Biochemist: The target is the IrrE N-terminal-like domain-containing protein from Mycobacterium colombiense.

Target sequence: MEGEPRGYSIGREVAIDPQERYPEFVAMHEMAHILLGHTMKFPETVEEMWAALPALAQKVANEDLHEVEAHSVAIFAAGMAGVEFDMNQELDYLSYVLMHCEATDEHGERIAKVAGEILEAGL

Starting minibinder: SHLEARRRREIRESRAALREALRALRAGETPEQSPAEIAMLAFIYIANAFKDPEARDEMFRLVDELIEALEAAGDQELADLIRAIRATLAEISQ

Predicted structure:
Amino acid sequence: MEGEPRGYSIGREVAIDPQERYPEFVAMHEMAHILLGHTMKFPETVEEMWAALPALAQKVANEDLHEVEAHSVAIFAAGMAGVEFDMNQELDYLSYVLMHCEATDEHGERIAKVAGEILEAGL
Amino acid sequence: SHLEARRRREIRESRAALREALRALRAGETPEQSPAEIAMLAFIYIANAFKDPEARDEMFRLVDELIEALEAAGDQELADLIRAIRATLAEISQ
């Protein structure tokens, strides 16, 4: 079976695969990317692309860490809000991504803060 | 994994869009994408292809052909930007 992305976010927009079994959880994950500042507005001109290139490259360099942060936020927020998802599946995914990056105490603080923001917004 | 599946899909989609832009350029037509959209598609394609050994050789060929077609069409600025994108992403991939 071809692996389709479950959802994605661009700028402040989120799109969810209509076949997704746990769309609320996936939406929390993609919203977490936005709140954590992982998404960027796409450049509209060649000049803007030149200016954005260093920041875009840095986001590519940090993509595994960004995924750990967003997925951790989604698991915490969904767990606390009672949103249905497959906890074991999502923890397995998180563990897989963690094999490819270093997480620090600073990331844990960001994760808790953003998870709290999601819960306060009612998401 | 979710990351690998996403990477493969992004490669497939960005490659298809860039191939169509290349076809239009070689035919003397204006691509449907704006220059900034072509640059962003090239960024996505190159970034993902550096992380997929099976896609890397084709990425180098298509990007070279795209740069050549842009230069032939007189769009040196976009060609130079795509070169800079590839060079920057190559540094990250080391």

Structural biologist: Every structure and outcome here comes from computational prediction rather than measurement.

Biochemist: What do the binder changes Glu4Ile, Phe43Ser and Glu77Met do together?

Structural biologist: They are predicted to be neutral, so the starting design remains our reference. Phe43, in helix 2, lies against target Met49, Leu53, Leu56, Ala57 and Val60; serine reaches only Leu56. Ile4 and Met77 still touch target Tyr96 and Val46, respectively. The binder shifts and its Lys51 gains a salt bridge to target Asp64, so gains may offset losses.

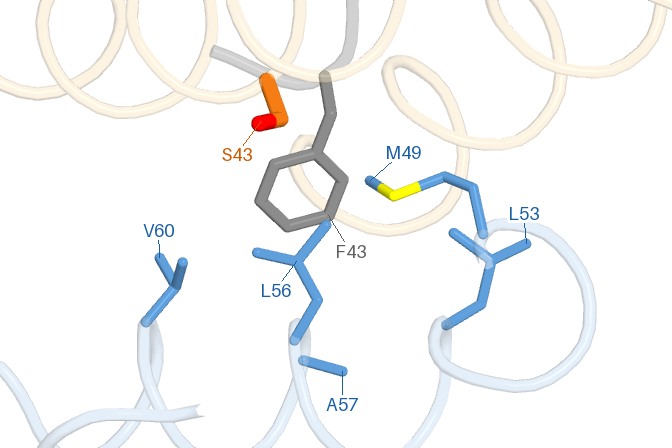
Phe43Ser, with the old side chain gray, the new one orange, and target Met49, Leu53, Leu56, Ala57 and Val60 blue. Dashes in these pictures mark polar contacts in a single prediction; some don't hold up in repeat predictions, and the text doesn't count them.

Biochemist: What about Glu4Pro alone?

Structural biologist: The modelled interface improves, and this candidate becomes the reference. A hydrogen bond to target Tyr96 gives way to packing against it, and binder Lys51 gains a hydrogen bond to the backbone of target Val60. Proline suits both aromatic neighbours and the first turn of a helix, which may explain the gain.

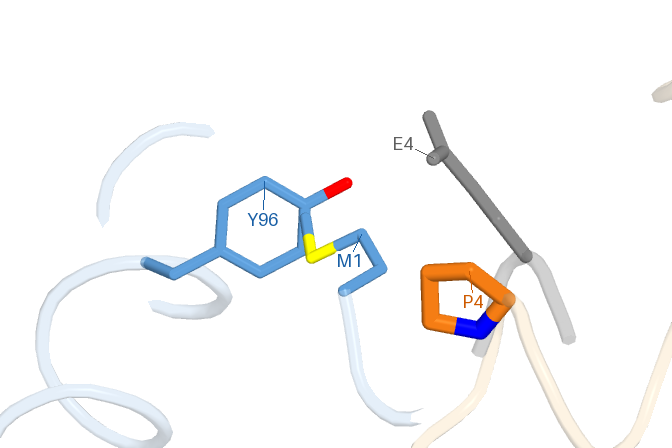
Glu4Pro with target Met1 and Tyr96.

Biochemist: And Ala5Arg, next door in helix 1?

Structural biologist: Predicted binding is about the same, so Ala5 stays. Alanine only grazes target Gly3 and Glu4, whereas arginine forms a salt bridge with target Glu20. However, binder Lys51 loses its new hydrogen bond, and the added charge pair brings no net benefit.

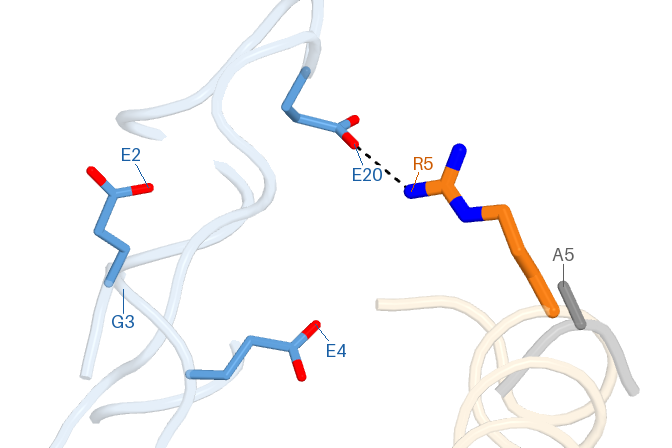
Ala5Arg with target Glu2, Gly3, Glu4 and Glu20.

Biochemist: How does Ile85Pro fare?

Structural biologist: It is predicted to destabilize the complex severely. Ile85 rests against target Leu53, and with proline the binder can no longer be placed reliably. Within helix 4, proline probably disrupts the backbone hydrogen bonding that supports this binding surface.

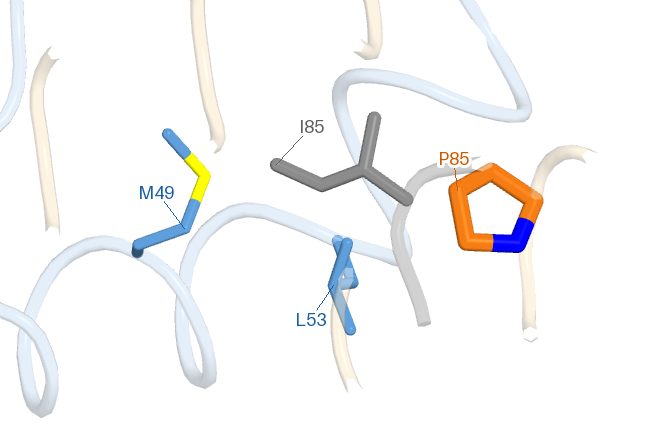
Ile85Pro with target Met49 and Leu53.

Biochemist: What happens with Lys51Tyr, Leu81Ala and Leu89Ile?

Structural biologist: Predicted binding is far weaker. In the reference, Lys51 pairs with target Glu63, Leu81 nestles against target Val46, Met49 and Trp50, and Leu89 meets target Val60. No dependable arrangement emerges for the candidate. Losing both a charge pair and hydrophobic bulk is a plausible cause, but no single change can be blamed.

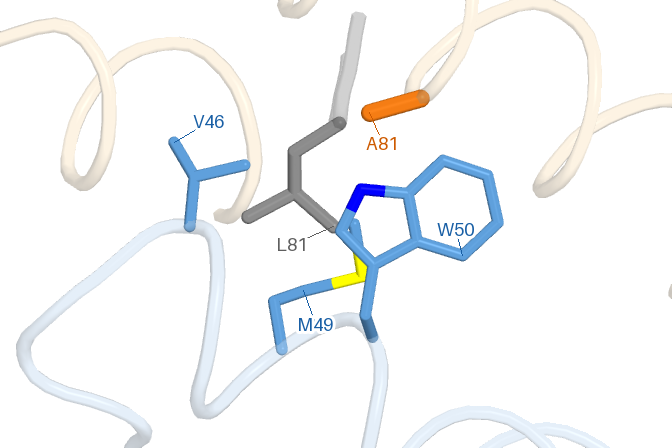
Leu81Ala with target Val46, Met49 and Trp50.

Biochemist: And His2Trp, Phe43Ile and Leu81Thr?

Structural biologist: The modelled interface deteriorates. In a shifted pose, Trp2 reaches further than histidine, touching target Val26, His29 and His71 and hydrogen bonding to Glu30. But Ile43 keeps only target Leu53, Leu56 and Ala57, and Thr81 merely brushes target Trp50. The new N-terminal contacts may not make up for thinner hydrophobic packing.

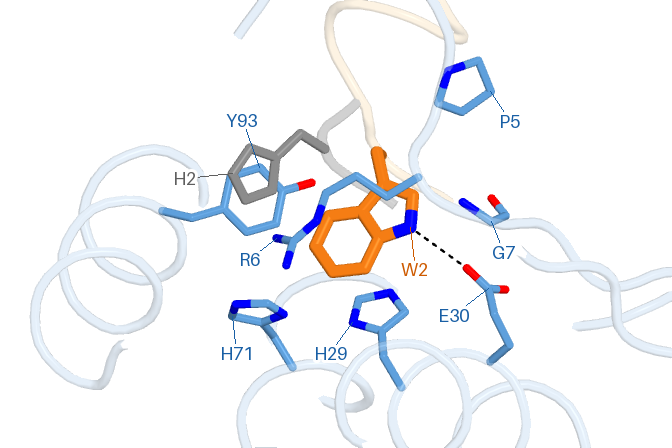
His2Trp with target residues including His29, Glu30, His71 and Tyr93.

Biochemist: What comes of Leu3Ile, Arg9Gln and Ala47Leu?

Structural biologist: The combination is predicted to be strongly deleterious. Position 3 lets go of target Glu63, Glu67 and Tyr93, and position 9 leaves target Pro5. Leu47 still meets target Val60, but the binder moves and its Arg7 loses the salt bridge to target Glu63. Either altered branching at 3 or added bulk at 47 could contribute.

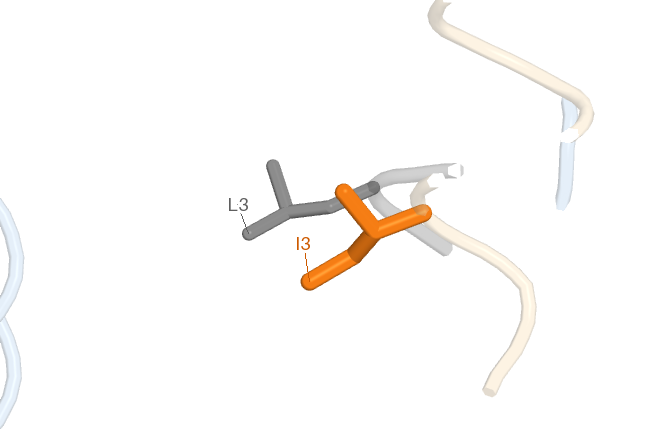
Leu3Ile, with the old binder laid onto the new pose and no target residue near enough to draw.

Biochemist: How about Ser1Pro, Phe50Leu and Phe60His?

Structural biologist: Predicted binding is stronger, and all three join Pro4 in the reference. Ser1 skims target Arg6 and Glu67, while Pro1 has no lasting contact, nor do positions 50 and 60 before or after. Binder Leu89 gains target Ala57, and binder Lys51 loses its hydrogen bond to target Val60. These small differences do not explain the improvement.

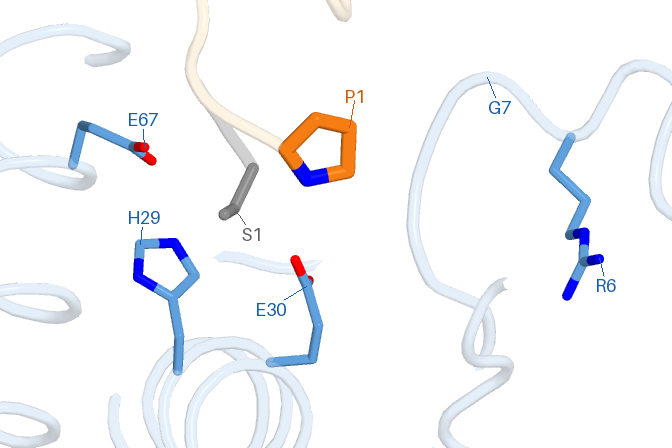
Ser1Pro with target Arg6, Gly7, His29, Glu30 and Glu67.

Biochemist: What do Ala36Gly, Met40Gln and Asp80Glu do?

Structural biologist: They are predicted to be neutral and are not kept. In helix 2, Gly36 loosens the contact with target Glu44 and Thr45, while Gln40 retains target Phe42 and adds a hydrogen bond to the backbone of target Pro43. Those effects may cancel. Position 80 hardly reaches target Trp50 either way.

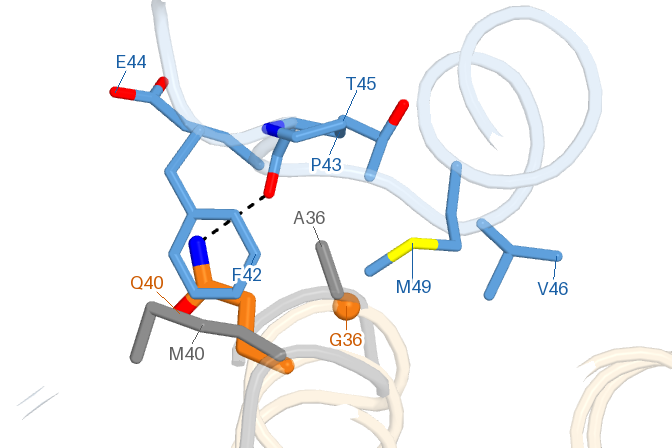
Met40Gln and Ala36Gly with target residues including Phe42, Pro43, Glu44 and Thr45.

Biochemist: And Pro4Thr?

Structural biologist: The modelled interface deteriorates. Threonine gives up the packing against target Tyr96, and binder His2 loses a hydrogen bond to target Glu90. New contacts further along helix 1, including binder Arg12 with target Glu4, apparently do not compensate. Proline may help seat the N-terminus.

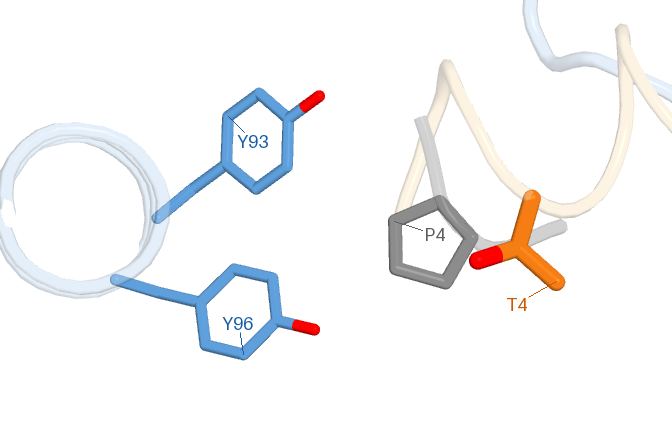
Pro4Thr with target Tyr93 and Tyr96.

Biochemist: What is the effect of Met40Tyr in the binder?

Structural biologist: It is predicted to destabilize the complex. Tyrosine touches target Phe42 as methionine does, but binder Phe43 loses its own contact with that residue. The rigid ring may crowd its neighbour, at a cost that outweighs binder Pro1's new contacts with target Val26, His29 and His71.

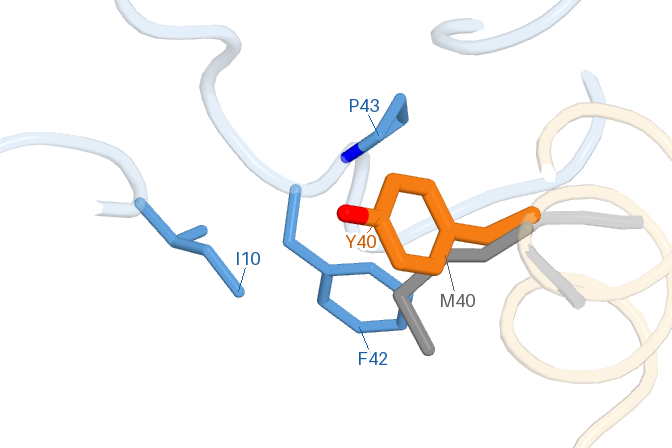
Met40Tyr with target Ile10, Phe42 and Pro43.

Biochemist: And the binder's Arg6His?

Structural biologist: Predicted binding is weaker. Arginine forms a salt bridge from helix 1 to target Glu30, which the shorter, mostly uncharged histidine probably cannot replace; it finds no steady partner. Binder Leu3 and Pro4 also slip away from target Glu63 and Tyr96, respectively.

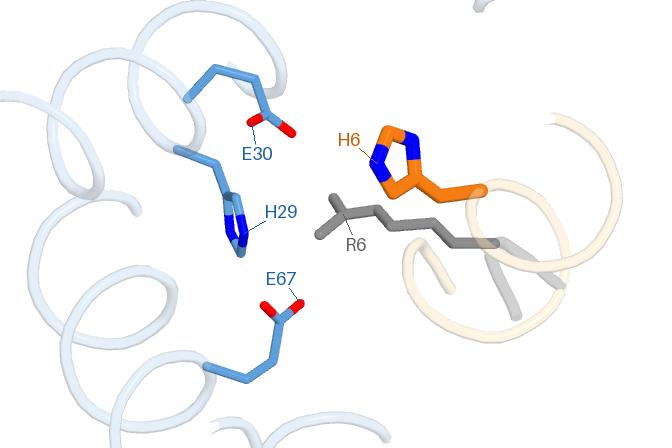
Arg6His with target His29, Glu30 and Glu67.

Biochemist: What does Asn48Ser do?

Structural biologist: The modelled interface is essentially unchanged, and Asn48 stays. Neither side chain at this helix 2 position engages the target consistently, which probably explains the indifference.

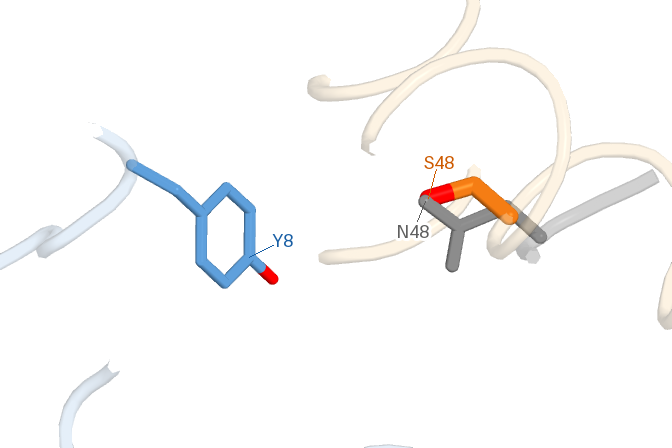
Asn48Ser with target Tyr8.

Biochemist: How do Arg7Tyr, Glu10Gly and Pro35Asp fare?

Structural biologist: The modelled interface deteriorates sharply. Tyr7 replaces the salt bridge to target Glu63 with a glancing touch. The binder shifts, and its His2 leaves target Glu90 and Tyr93. Position 10 remains without a partner, and position 35 still just brushes target Val46. The lost charge pair may matter, and glycine may also loosen helix 1.

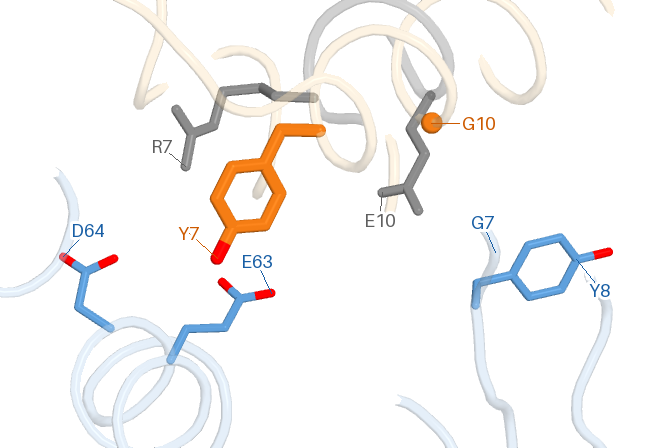
Arg7Tyr and Glu10Gly with target Gly7, Tyr8, Glu63 and Asp64.

Biochemist: What about Pro4Val, Arg7His and Glu10Gly?

Structural biologist: This candidate is predicted to be deleterious. His7 holds target Glu63 by a hydrogen bond and packing instead of a salt bridge, and Val4 loses target Tyr96. The surrounding contacts rearrange as with Pro4Thr, suggesting that losing proline contributes, though the changes are not separated here.

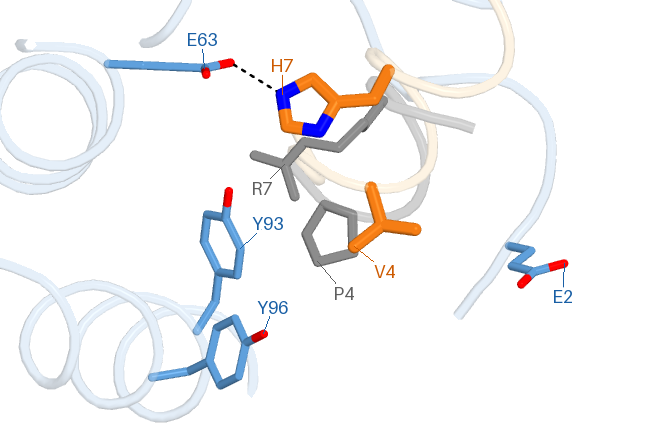
Arg7His and Pro4Val with target Glu2, Glu63, Tyr93 and Tyr96.

Biochemist: And Ile44Gln, Glu77Lys and Leu81Met?

Structural biologist: Predicted binding is much weaker. Lys77 turns a like-charge encounter with target Glu47 into a salt bridge, and Met81 keeps leucine's partners. But Gln44 loses target Phe42, the binder moves, and its Leu3 leaves target Glu63 and Glu67. Placing a polar group beside the target's aromatic ring may cost more than the charge pair returns.

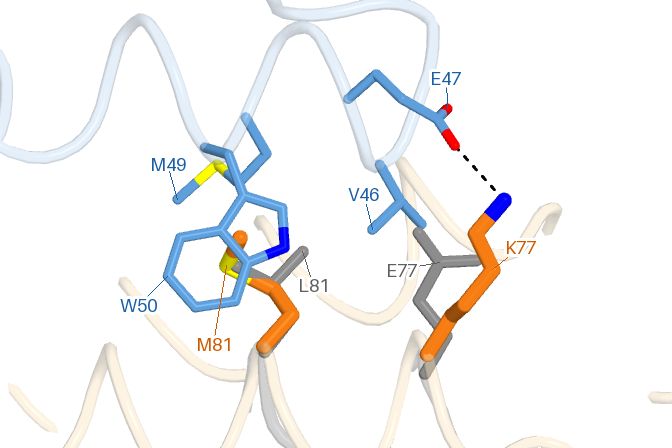
Leu81Met and Glu77Lys with target Val46, Glu47, Met49 and Trp50.

Biochemist: What follows from Arg6Ser, Glu77Tyr and Asp80Glu?

Structural biologist: Together they are predicted to destabilize the complex. Tyr77 extends its packing from target Val46 to Glu47 and Trp50, while position 80 stays marginal. Ser6 loses the salt bridge to target Glu30, and nearby N-terminal contacts go too. Given the Arg6His result, that loss is the likeliest cause.

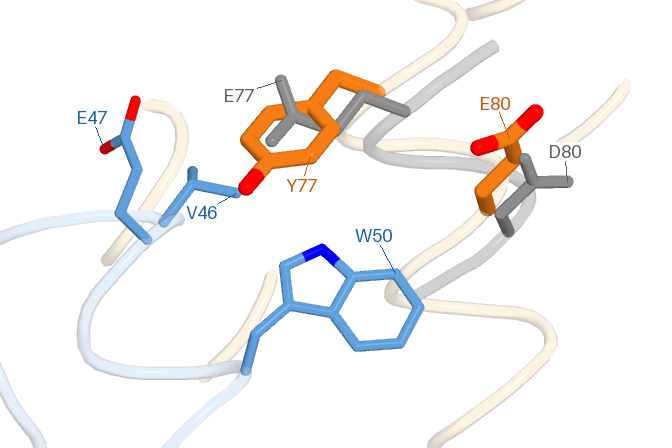
Glu77Tyr and Asp80Glu with target Val46, Glu47 and Trp50.

Biochemist: And Glu10Asp?

Structural biologist: It is predicted to be neutral, so the reference stands. The side chain shortens but keeps its charge, and neither version makes a persistent contact with the target.

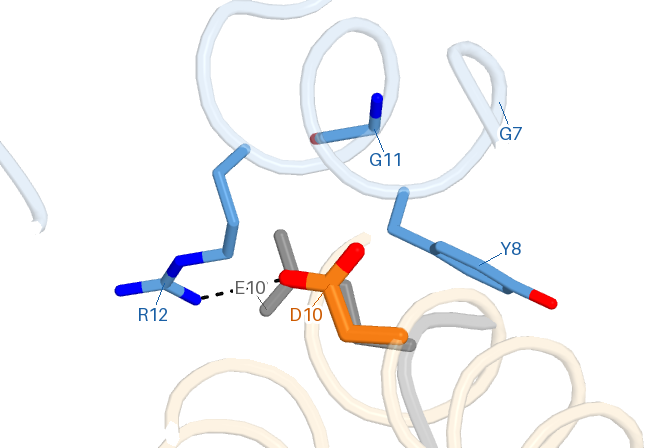
Glu10Asp with target Gly7, Tyr8, Gly11 and Arg12.

Biochemist: Which candidate comes out best overall?

Structural biologist: The one carrying Ser1Pro, Glu4Pro, Phe50Leu and Phe60His. Its predicted binding is far stronger than the starting design's, and its interface is modelled with confidence.

Its sequence: PHLPARRRREIRESRAALREALRALRAGETPEQSPAEIAMLAFIYIANALKDPEARDEMHRLVDELIEALEAAGDQELADLIRAIRATLAEISQ

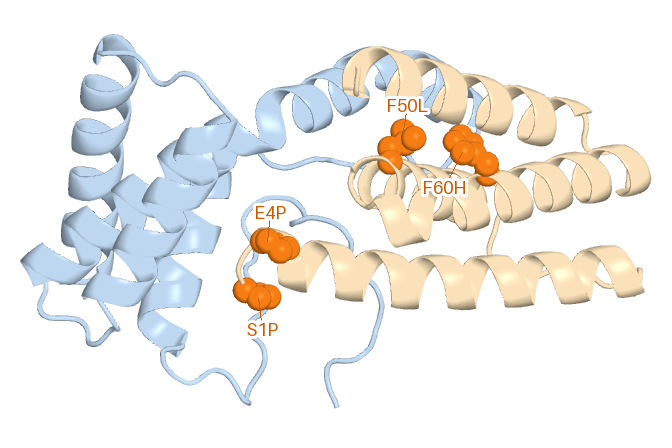
The final complex, with the target pale blue, the binder pale orange and side chains that differ from the start as orange spheres.

Biochemist: So what does this target want from a binder?

Structural biologist: The predictions favor two contact regions. At the binder's N-terminus, they favor Pro4 against target Tyr96 and long, positive side chains at 6 and 7 for target Glu30 and Glu63. Single changes support Pro4 and Arg6, whereas the case for Arg7 rests on combinations. Binder His2 and Leu3 add contacts around target Tyr93.

The other region is mostly hydrophobic. Binder Met40, Phe43, Ile44 and Ala47 in helix 2, with Leu81, Ile85, Leu89 and Ile92 in helix 4, cover the target from Phe42 to Ala61, and binder Lys51 pairs with target Glu63 at the edge. There is some latitude, since Ser43 and Gln40 each appear in a neutral combination.

The predictions argue against proline in the middle of helix 4, tyrosine at 40, and giving up Pro4 or Arg6. Less certainly, they disfavor shrinking Leu81, making Ile44 polar or putting glycine at 10. They favor keeping both regions seated over adding a salt bridge or aromatic contact at the expense of either.